# Changing a minibinder against KLRG1

The target is killer cell lectin-like receptor subfamily G member 1 (KLRG1) from Archelosauria: MGYDGRCYYFSNGTRNWNESLEFCSSLDASLVIIKTKSDLEIINRYKEHFYYWIGLAKGAEGWRWVDGSPFTNDIITLENEAPNLNCGYLNTEKIVTIACESLRRWICIRDVNPTFGPSRAAS

The starting binder is a helical protein of 69 residues: MTPEEKRIFKEAERVFIRGERLVHQGEDIEEARRELRRLLRFIRENPSLERSIREQERALAAALRKAAR

Modelled complex:
Amino acid sequence: MGYDGRCYYFSNGTRNWNESLEFCSSLDASLVIIKTKSDLEIINRYKEHFYYWIGLAKGAEGWRWVDGSPFTNDIITLENEAPNLNCGYLNTEKIVTIACESLRRWICIRDVNPTFGPSRAAS
Amino acid sequence: MTPEEKRIFKEAERVFIRGERLVHQGEDIEEARRELRRLLRFIRENPSLERSIREQERALAAALRKAAR
């Protein structure tokens, strides 16, 4: 269901982080980014007790969301940091780091056109 | 979930996180196997939580199998 012009996809299967990102891209989407408490509330409503990859990974510049913005601890905290644990998944309350080759469910997000937004025009 | 089931699920969550970390850091694999056995015990003792914990158990077991190679 879309909210505020966004549509979420919660997988039933599992893939590694990069495969999950590629899947989302094939739908013109990306792994989910959590920017607000409202984002988190929507996700928590639908994820139940399962754990999902999100669009957060560690690179040379530290932890960044897949849109390039830096991670901050103001909405949700990051746990379990260690060398080579470079991808983040969402558990009950926190983002947990683990090896990117691990298999998890994943969440895609896509911006849908607003109710009268022309950005998807002709699409 | 009841309050007791929530407490048990959170405990299982901590066990799972620790178990996978042990495996991926190449640390104490036998302790990671003990964590897997704890997840199996949580499932056996709490049938109402089985669906919630089984995925964690499978993920840790898979990590342990890969590490054994």

The site on the target combines an aromatic stretch (His49, Phe50, Tyr51), nonpolar strand residues (Val96, Ile98), a polar loop (Asn91, Thr92, Glu93) and the positively charged Arg104 and Arg105. The binder meets it with helices 1 and 3.

Every structure and binding effect described here is computed, not measured. Each design is made from, and compared with, the best one so far, called the reference.

## Arg21 to Tyr, Glu55 to Asp, Gln56 to Leu

Are these changes expected to increase the binder's affinity?

No; a decrease is expected, so the starting design remains the reference. On helix 1, Tyr21 loses arginine's hydrogen bond to target Asn80. On helix 3, Asp55 keeps the salt bridge to target Arg105, but Leu56 gives up both packing and hydrogen bonding with target Tyr51. Either loss could contribute.

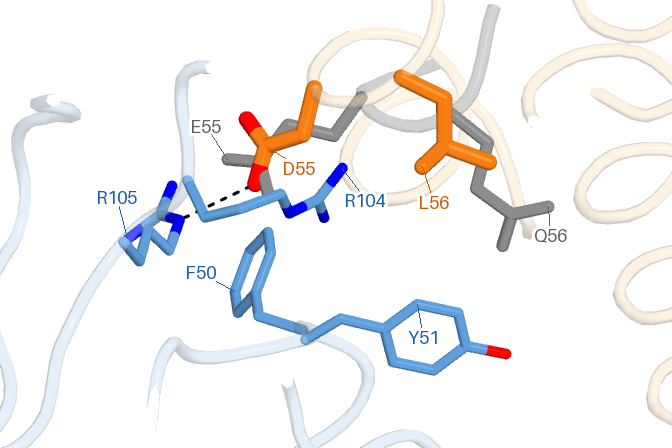
Glu55 to Asp and Gln56 to Leu, with old side chains gray, new ones orange, and target Phe50, Tyr51, Arg104 and Arg105 blue. Throughout, dashed lines are the polar contacts of just the one model drawn; the text counts only contacts that most of the models share.

## Gln25 to Arg, Arg51 to Met, Glu55 to Gln

In which direction, if any, does predicted binding move?

Sharply downward. Previously, Gln25 bonds to the backbone of target Pro83, Arg51 grazes target Phe50, and Glu55 pairs with target Arg105. Neutralising Glu55 may be costly, but the variant cannot be placed reliably, so the cause stays open.

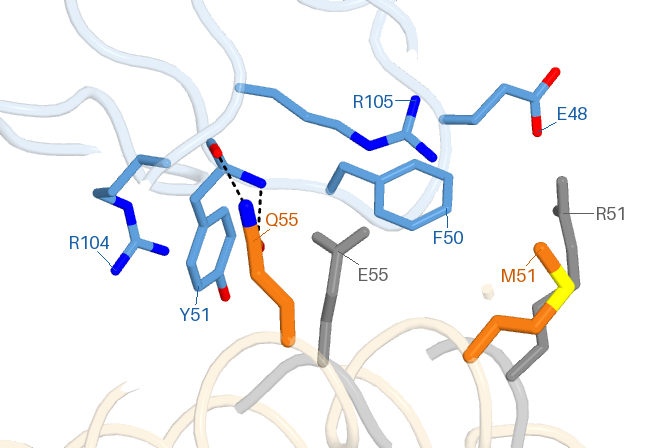
Glu55 to Gln and Arg51 to Met beside target Glu48, Phe50 and Arg105.

## Glu13 to Ala, Arg21 to Phe

Does this pair make a better or a worse binder?

A much worse one is predicted, with no dependable bound structure. In the reference, Glu13 on helix 1 hydrogen bonds to target Tyr51 and Thr92, and Arg21 to target Asn80. Neither new side chain can form those bonds, which may explain the decline.

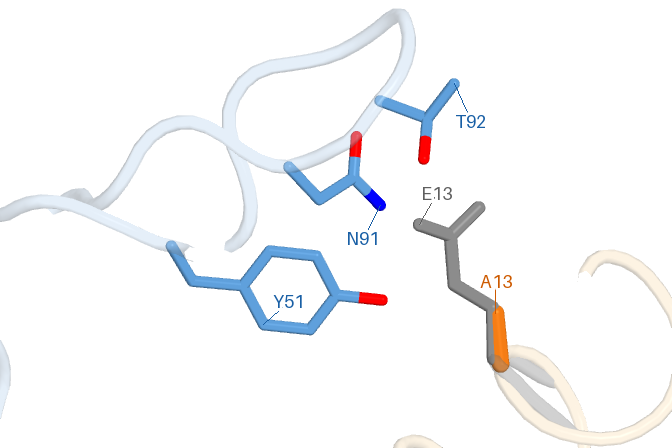
Glu13 to Ala, overlaid on the reference pose near target Tyr51, Asn91 and Thr92.

## Glu13 to His, Glu20 to Ile

How do these changes look for binding?

Very poor: modelled binding deteriorates greatly, and the binder's placement is uncertain. Helix 1 loses two acids. Isoleucine could plausibly cover target Ile98 as Glu20 does, but cannot replace its salt bridge to target Arg104, and histidine may fit badly among Glu13's hydrogen bond partners.

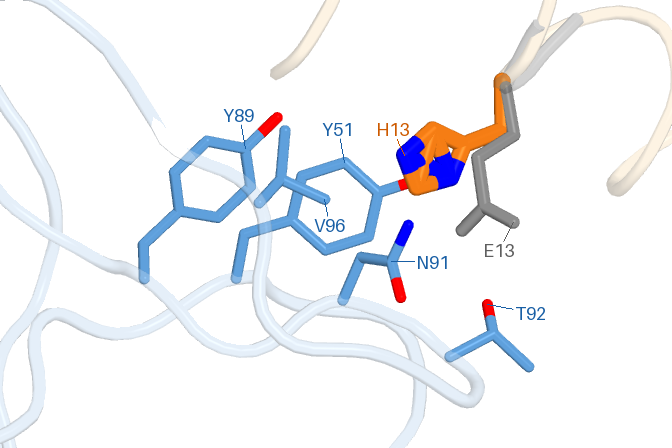
Glu13 to His, overlaid on the reference pose near target Tyr51, Tyr89 and Thr92.

## His24 to Val, Ala62 to His

Is this pair affinity-enhancing, affinity-reducing or neutral?

Strongly enhancing, by prediction, and this design becomes the reference. On helix 1, His24 lies against target Ile98 and Ala99, whereas the smaller Val24 meets target Asn84 and Leu85. On helix 3, Ala62 has no lasting contact, but His62 reaches target Leu103 and hydrogen bonds to the backbone of target Glu101. Binder Glu13 also trades target Thr92 for Tyr89. A new anchor and a better nonpolar fit may both help.

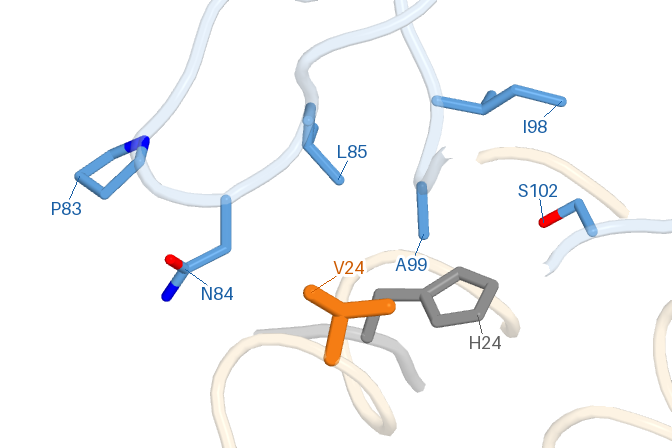
His24 to Val among target Asn84, Leu85, Ile98 and Ala99.

## Ile17 to Glu, Leu40 to Glu, Ser52 to Val

Should these changes raise the computed affinity?

No; little change is expected, and the reference stays. Position 17 on helix 1 exchanges packing against target Asn80 and Val96 for hydrogen bonds to target Tyr89 and Asn91, while Glu13 shifts away from that tyrosine. Val52 adds target His49 to serine's contact with target Phe50. Position 40, on helix 2, stays off the interface. Gains and losses may cancel.

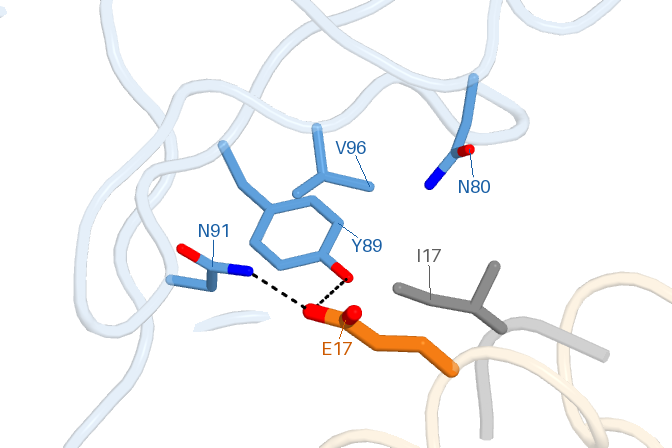
Ile17 to Glu beside target Asn80, Tyr89, Asn91 and Val96.

## Val24 to Asn, Lys66 to Ala

Which way, if either, does modelled binding go?

Far downward. Asn24 still touches target Leu85 but loses target Asn84, and Ala66 gives up lysine's contact with target Glu101. A polar amide probably suits the leucine less than valine does, though the missing lysine could matter as much.

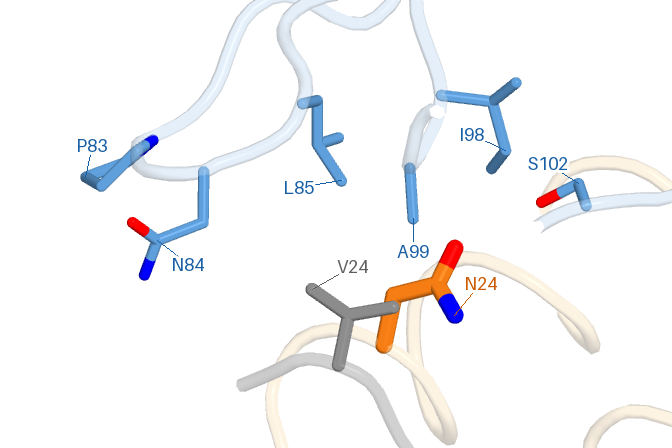
Val24 to Asn near target Asn84, Leu85 and Ile98.

## Phe9 to Tyr, Arg51 to Phe, Gln56 to Ile

Would you judge this a better or a worse binder?

Worse, according to the prediction. Phe9 on helix 1 spans target His49, Phe50 and Tyr51; Tyr9 retains only the last. Ile56 loses glutamine's packing against target Tyr51 and its hydrogen bond to target Arg104. Phe51 stays against target Phe50 and removes a positive charge near target Arg105, but any relief seems insufficient.

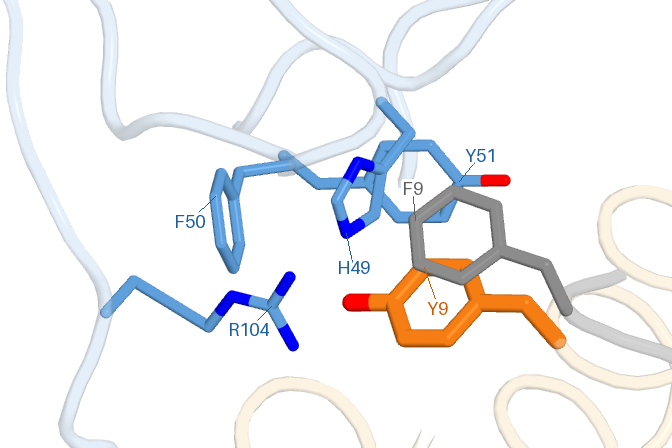
Phe9 to Tyr beside target His49, Phe50 and Tyr51.

## Gln56 to Pro, Ala59 to Leu

How does this helix 3 pair look for binding?

Unremarkable: predicted binding is about the same, and neither change is kept. Pro56 still rests on target Tyr51 but loses the bond to target Arg104. Leu59 now lies against that arginine, where alanine only brushes target Leu103. The added packing may offset the lost bond and proline's tendency to strain helices.

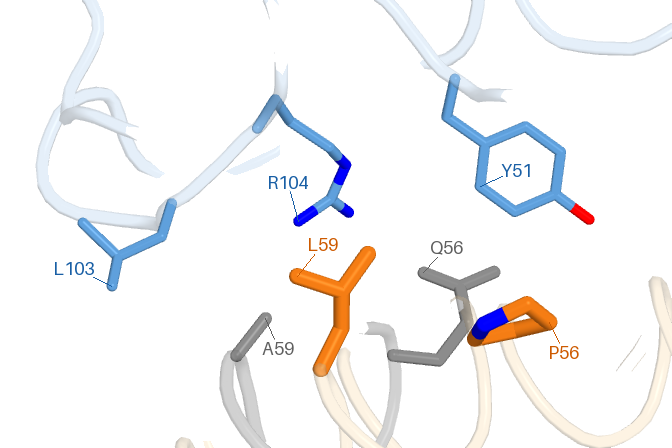
Gln56 to Pro and Ala59 to Leu near target Tyr51, Leu103 and Arg104.

## Glu13 to Asp, Glu20 to Val, Ser52 to Lys

Do these changes enhance affinity, reduce it or leave it alone?

They greatly reduce predicted affinity, leaving no trustworthy pose. Aspartate may be too short for Glu13's bonds to target Tyr51, Tyr89 and Asn91. Valine cannot reproduce Glu20's bonds to target Ser102 and the Ala99 backbone, and lysine adds bulk and charge where Ser52 meets target Phe50.

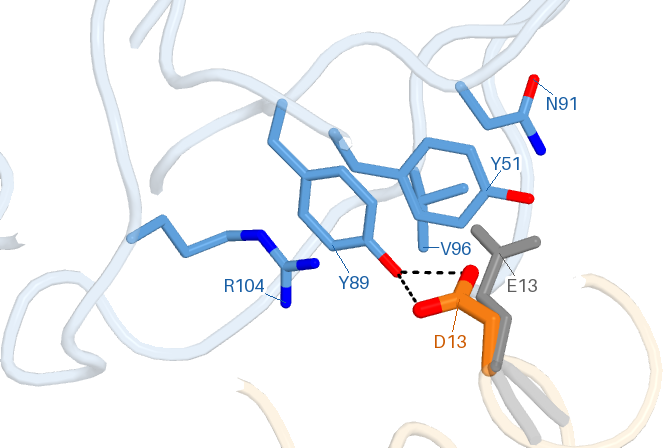
Glu13 to Asp among target Tyr51, Tyr89 and Asn91.

## Glu13 to Gln, Ala59 to Leu

Is an increase in affinity expected from this pair?

No; a decrease is expected. Gln13 hydrogen bonds to target Tyr51 and Thr92, but lacks glutamate's bonds to target Tyr89 and Asn91. Leu59 again meets target Arg104. Since that leucine is tolerated alongside Pro56, losing the charge at 13 is the likelier cause.

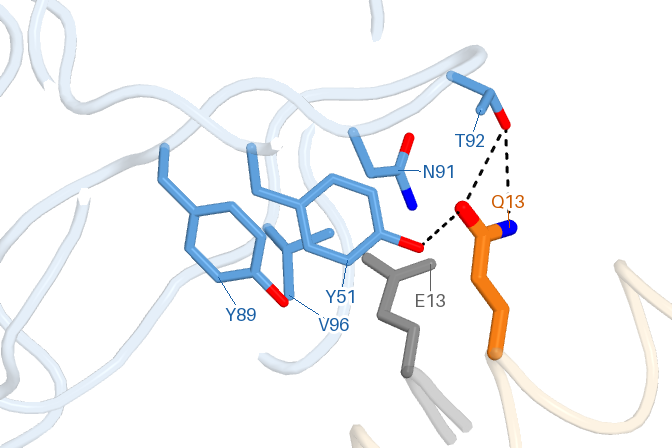
Glu13 to Gln beside target Tyr51, Tyr89, Asn91 and Thr92.

## Gln25 to Met, Arg58 to Glu, His62 to Ala

What is the direction of any change in computed binding?

Steeply downward. Met25 touches target Ala82 and Leu85 but forfeits the bond to the target's Pro83 backbone. Ala62 loses histidine's hold on target Glu101 and Leu103. Position 58 has no stable contact either way. The lost bonds to the target backbone are a plausible cause.

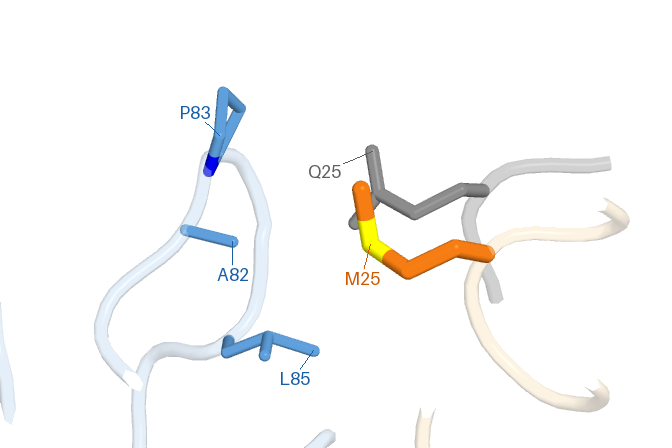
Gln25 to Met near target Ala82, Pro83 and Leu85.

## Phe9 to Ile, Glu55 to Arg, His62 to Phe

Do these changes yield a better or a worse binder?

A far worse one is predicted, and its position is unresolved. Arg55 puts a positive charge where glutamate pairs with target Arg105, suggesting repulsion. Ile9 also removes the ring facing the target's aromatic stretch, and Phe62 cannot make histidine's bond to the target's Glu101 backbone.

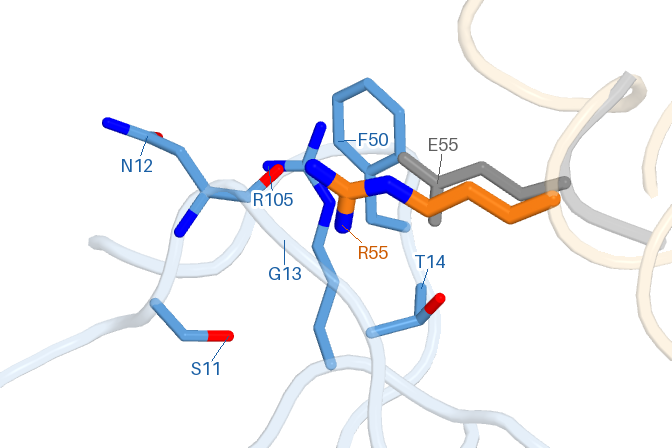
Glu55 to Arg, overlaid on the reference pose near target Thr14, Phe50 and Arg105.

## Ile17 to Glu, Ser52 to Val, Ala59 to Leu

How does this combination look for binding?

Promising: predicted binding improves, and all three changes enter the reference. Glu17 leaves target Asn80 and Val96 to hydrogen bond with target Tyr89 and Asn91, while Glu13 gains bonds to target Thr92. Val52 covers target His49 as well as Phe50, and Leu59 lies against both Leu103 and Arg104 of the target.

Each change has already appeared in a neutral design. The benefit may need them together, or Glu40 and Pro56 may have masked it.

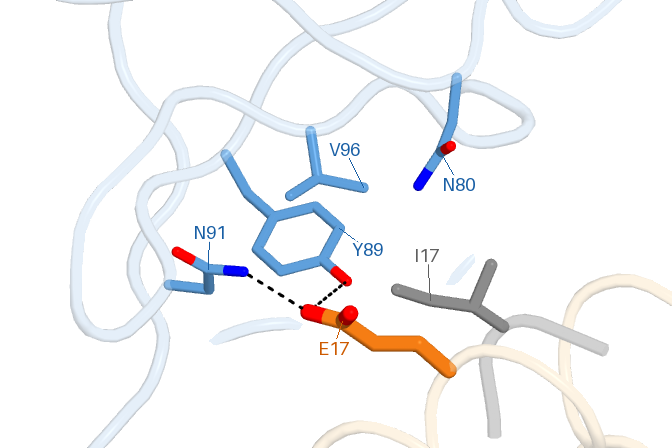
Ile17 to Glu among target Asn80, Tyr89, Asn91 and Val96.

## Met1 to Ala, Glu13 to Gln, Glu17 to Ala

Would you class this design as affinity-enhancing, affinity-reducing or neutral?

Strongly reducing, in the prediction. Ala17 loses the bonds to target Tyr89 and Asn91, and Ala1, at the binder's tip, loses target His49. Gln13 still bonds to target Tyr51 and Thr92, though not to the latter's backbone. Removing both acids probably undermines this polar network.

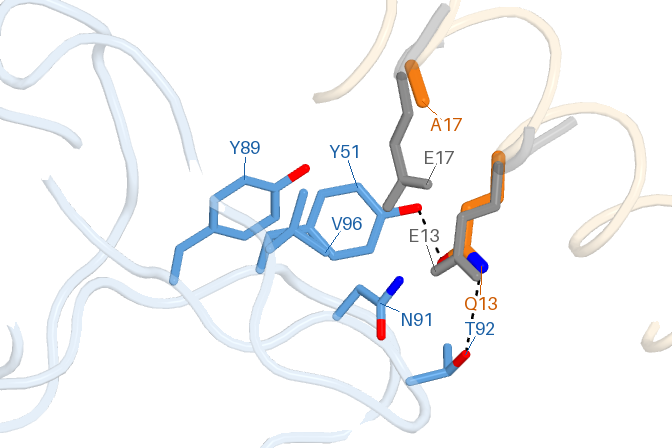
Glu13 to Gln and Glu17 to Ala near target Tyr51, Tyr89, Asn91 and Thr92.

## Lys10 to Leu, Phe16 to Arg, Arg21 to Pro

Are these helix 1 changes expected to increase affinity?

No; a large decrease is expected, with no reliable bound arrangement. Leucine cannot keep Lys10's salt bridge to target Glu93. Arg16 replaces a ring lying on target Tyr51 and Arg104 with a potentially repelling charge. Proline may distort the helix where Arg21 meets target Asn80 and Leu85.

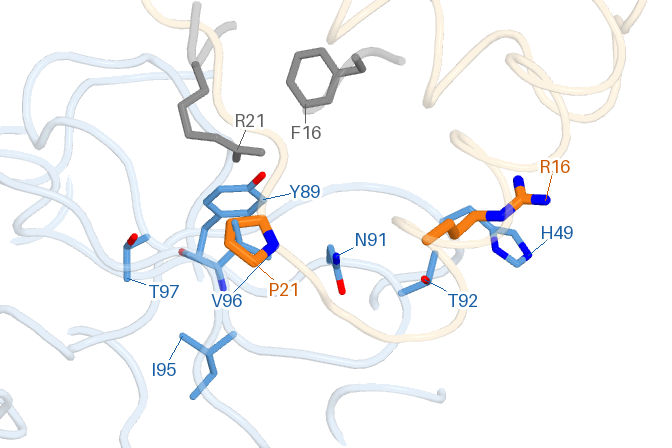
Arg21 to Pro and Phe16 to Arg, overlaid on the reference pose with target His49, Tyr89 and Val96.

## Glu13 to Lys, Glu20 to Ser, Leu59 to Ala

Does predicted binding rise, fall or hold?

It falls a long way, and no clear pose emerges. Lys13 reverses the charge facing target Tyr51 and Thr92. Ser20 cannot form glutamate's salt bridge to target Arg104, and Ala59 removes the bulk covering target Leu103 and Arg104. All three may contribute.

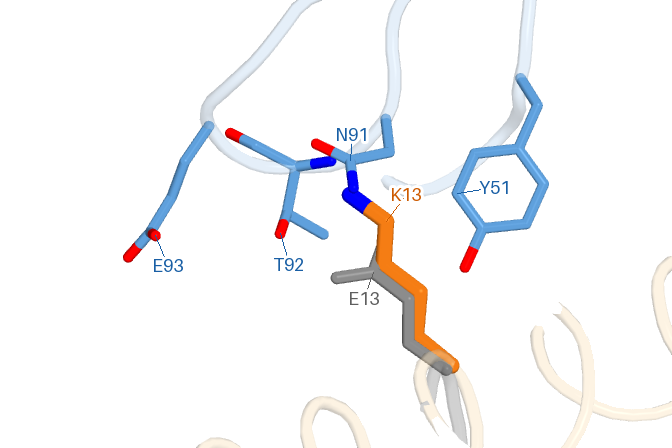
Glu13 to Lys, overlaid on the reference pose near target Tyr51, Thr92 and Glu93.

## Glu17 to Ile, Val24 to Gln

What is the outlook for binding with this pair?

Very poor: computed binding deteriorates greatly. Ile17 returns to target Asn80 and Val96, surrendering the bonds to target Tyr89 and Asn91. Gln24 keeps valine's contacts with target Ile98 and Ala99, adds target Leu85, and bonds to target Ser102 and the Ala99 backbone. These contacts do not explain so large a fall, although burying a polar amide may be costly.

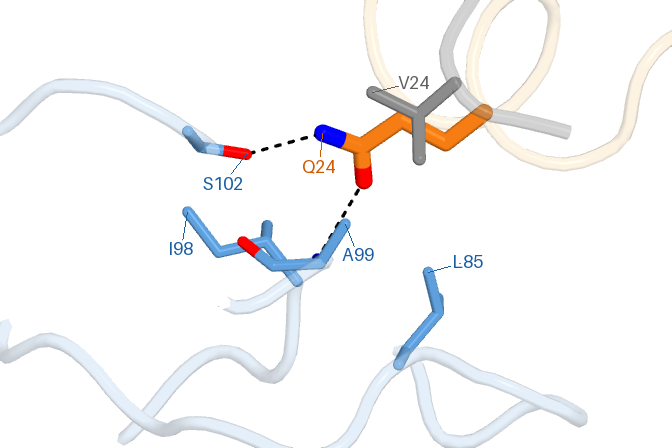
Val24 to Gln among target Leu85, Ile98, Ala99 and Ser102.

## What this target wants from a binder

The best design carries His24 to Val, Ala62 to His, Ile17 to Glu, Ser52 to Val and Ala59 to Leu, and is predicted to bind far better than the start.

Its sequence is: MTPEEKRIFKEAERVFERGERLVVQGEDIEEARRELRRLLRFIRENPSLERVIREQERLLAHALRKAAR

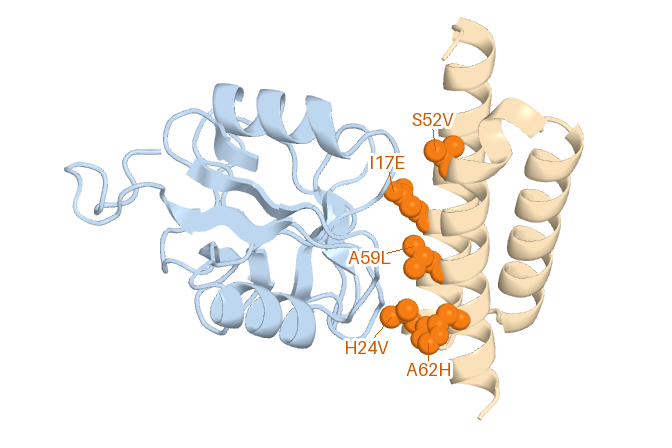
The whole complex, with the target pale blue, the binder pale orange and side chains that differ from the start as orange spheres.

Because the changes come in groups, preferences at single positions are inferences. On helix 1, the predictions favor glutamates: Glu13 for target Tyr51 and Thr92, Glu20 for target Arg104 and, in the best combination, Glu17 for target Tyr89 and Asn91. Around them, they favor Phe9 and Phe16 against the target's aromatic stretch, a small nonpolar Val24, and Gln25 bonding to the target backbone.

On helix 3, they favor nonpolar Val52 and Leu59, acidic Glu55 opposite target Arg105, a residue at 56 that stays against target Tyr51, and His62 reaching target Leu103.

Designs fare worse in the predictions when they shorten, neutralise or reverse the acids at 13 and 55, remove the acid at 20, put an amide at 24, or replace Arg21 or His62. Extra contacts alone do not guarantee better predicted binding.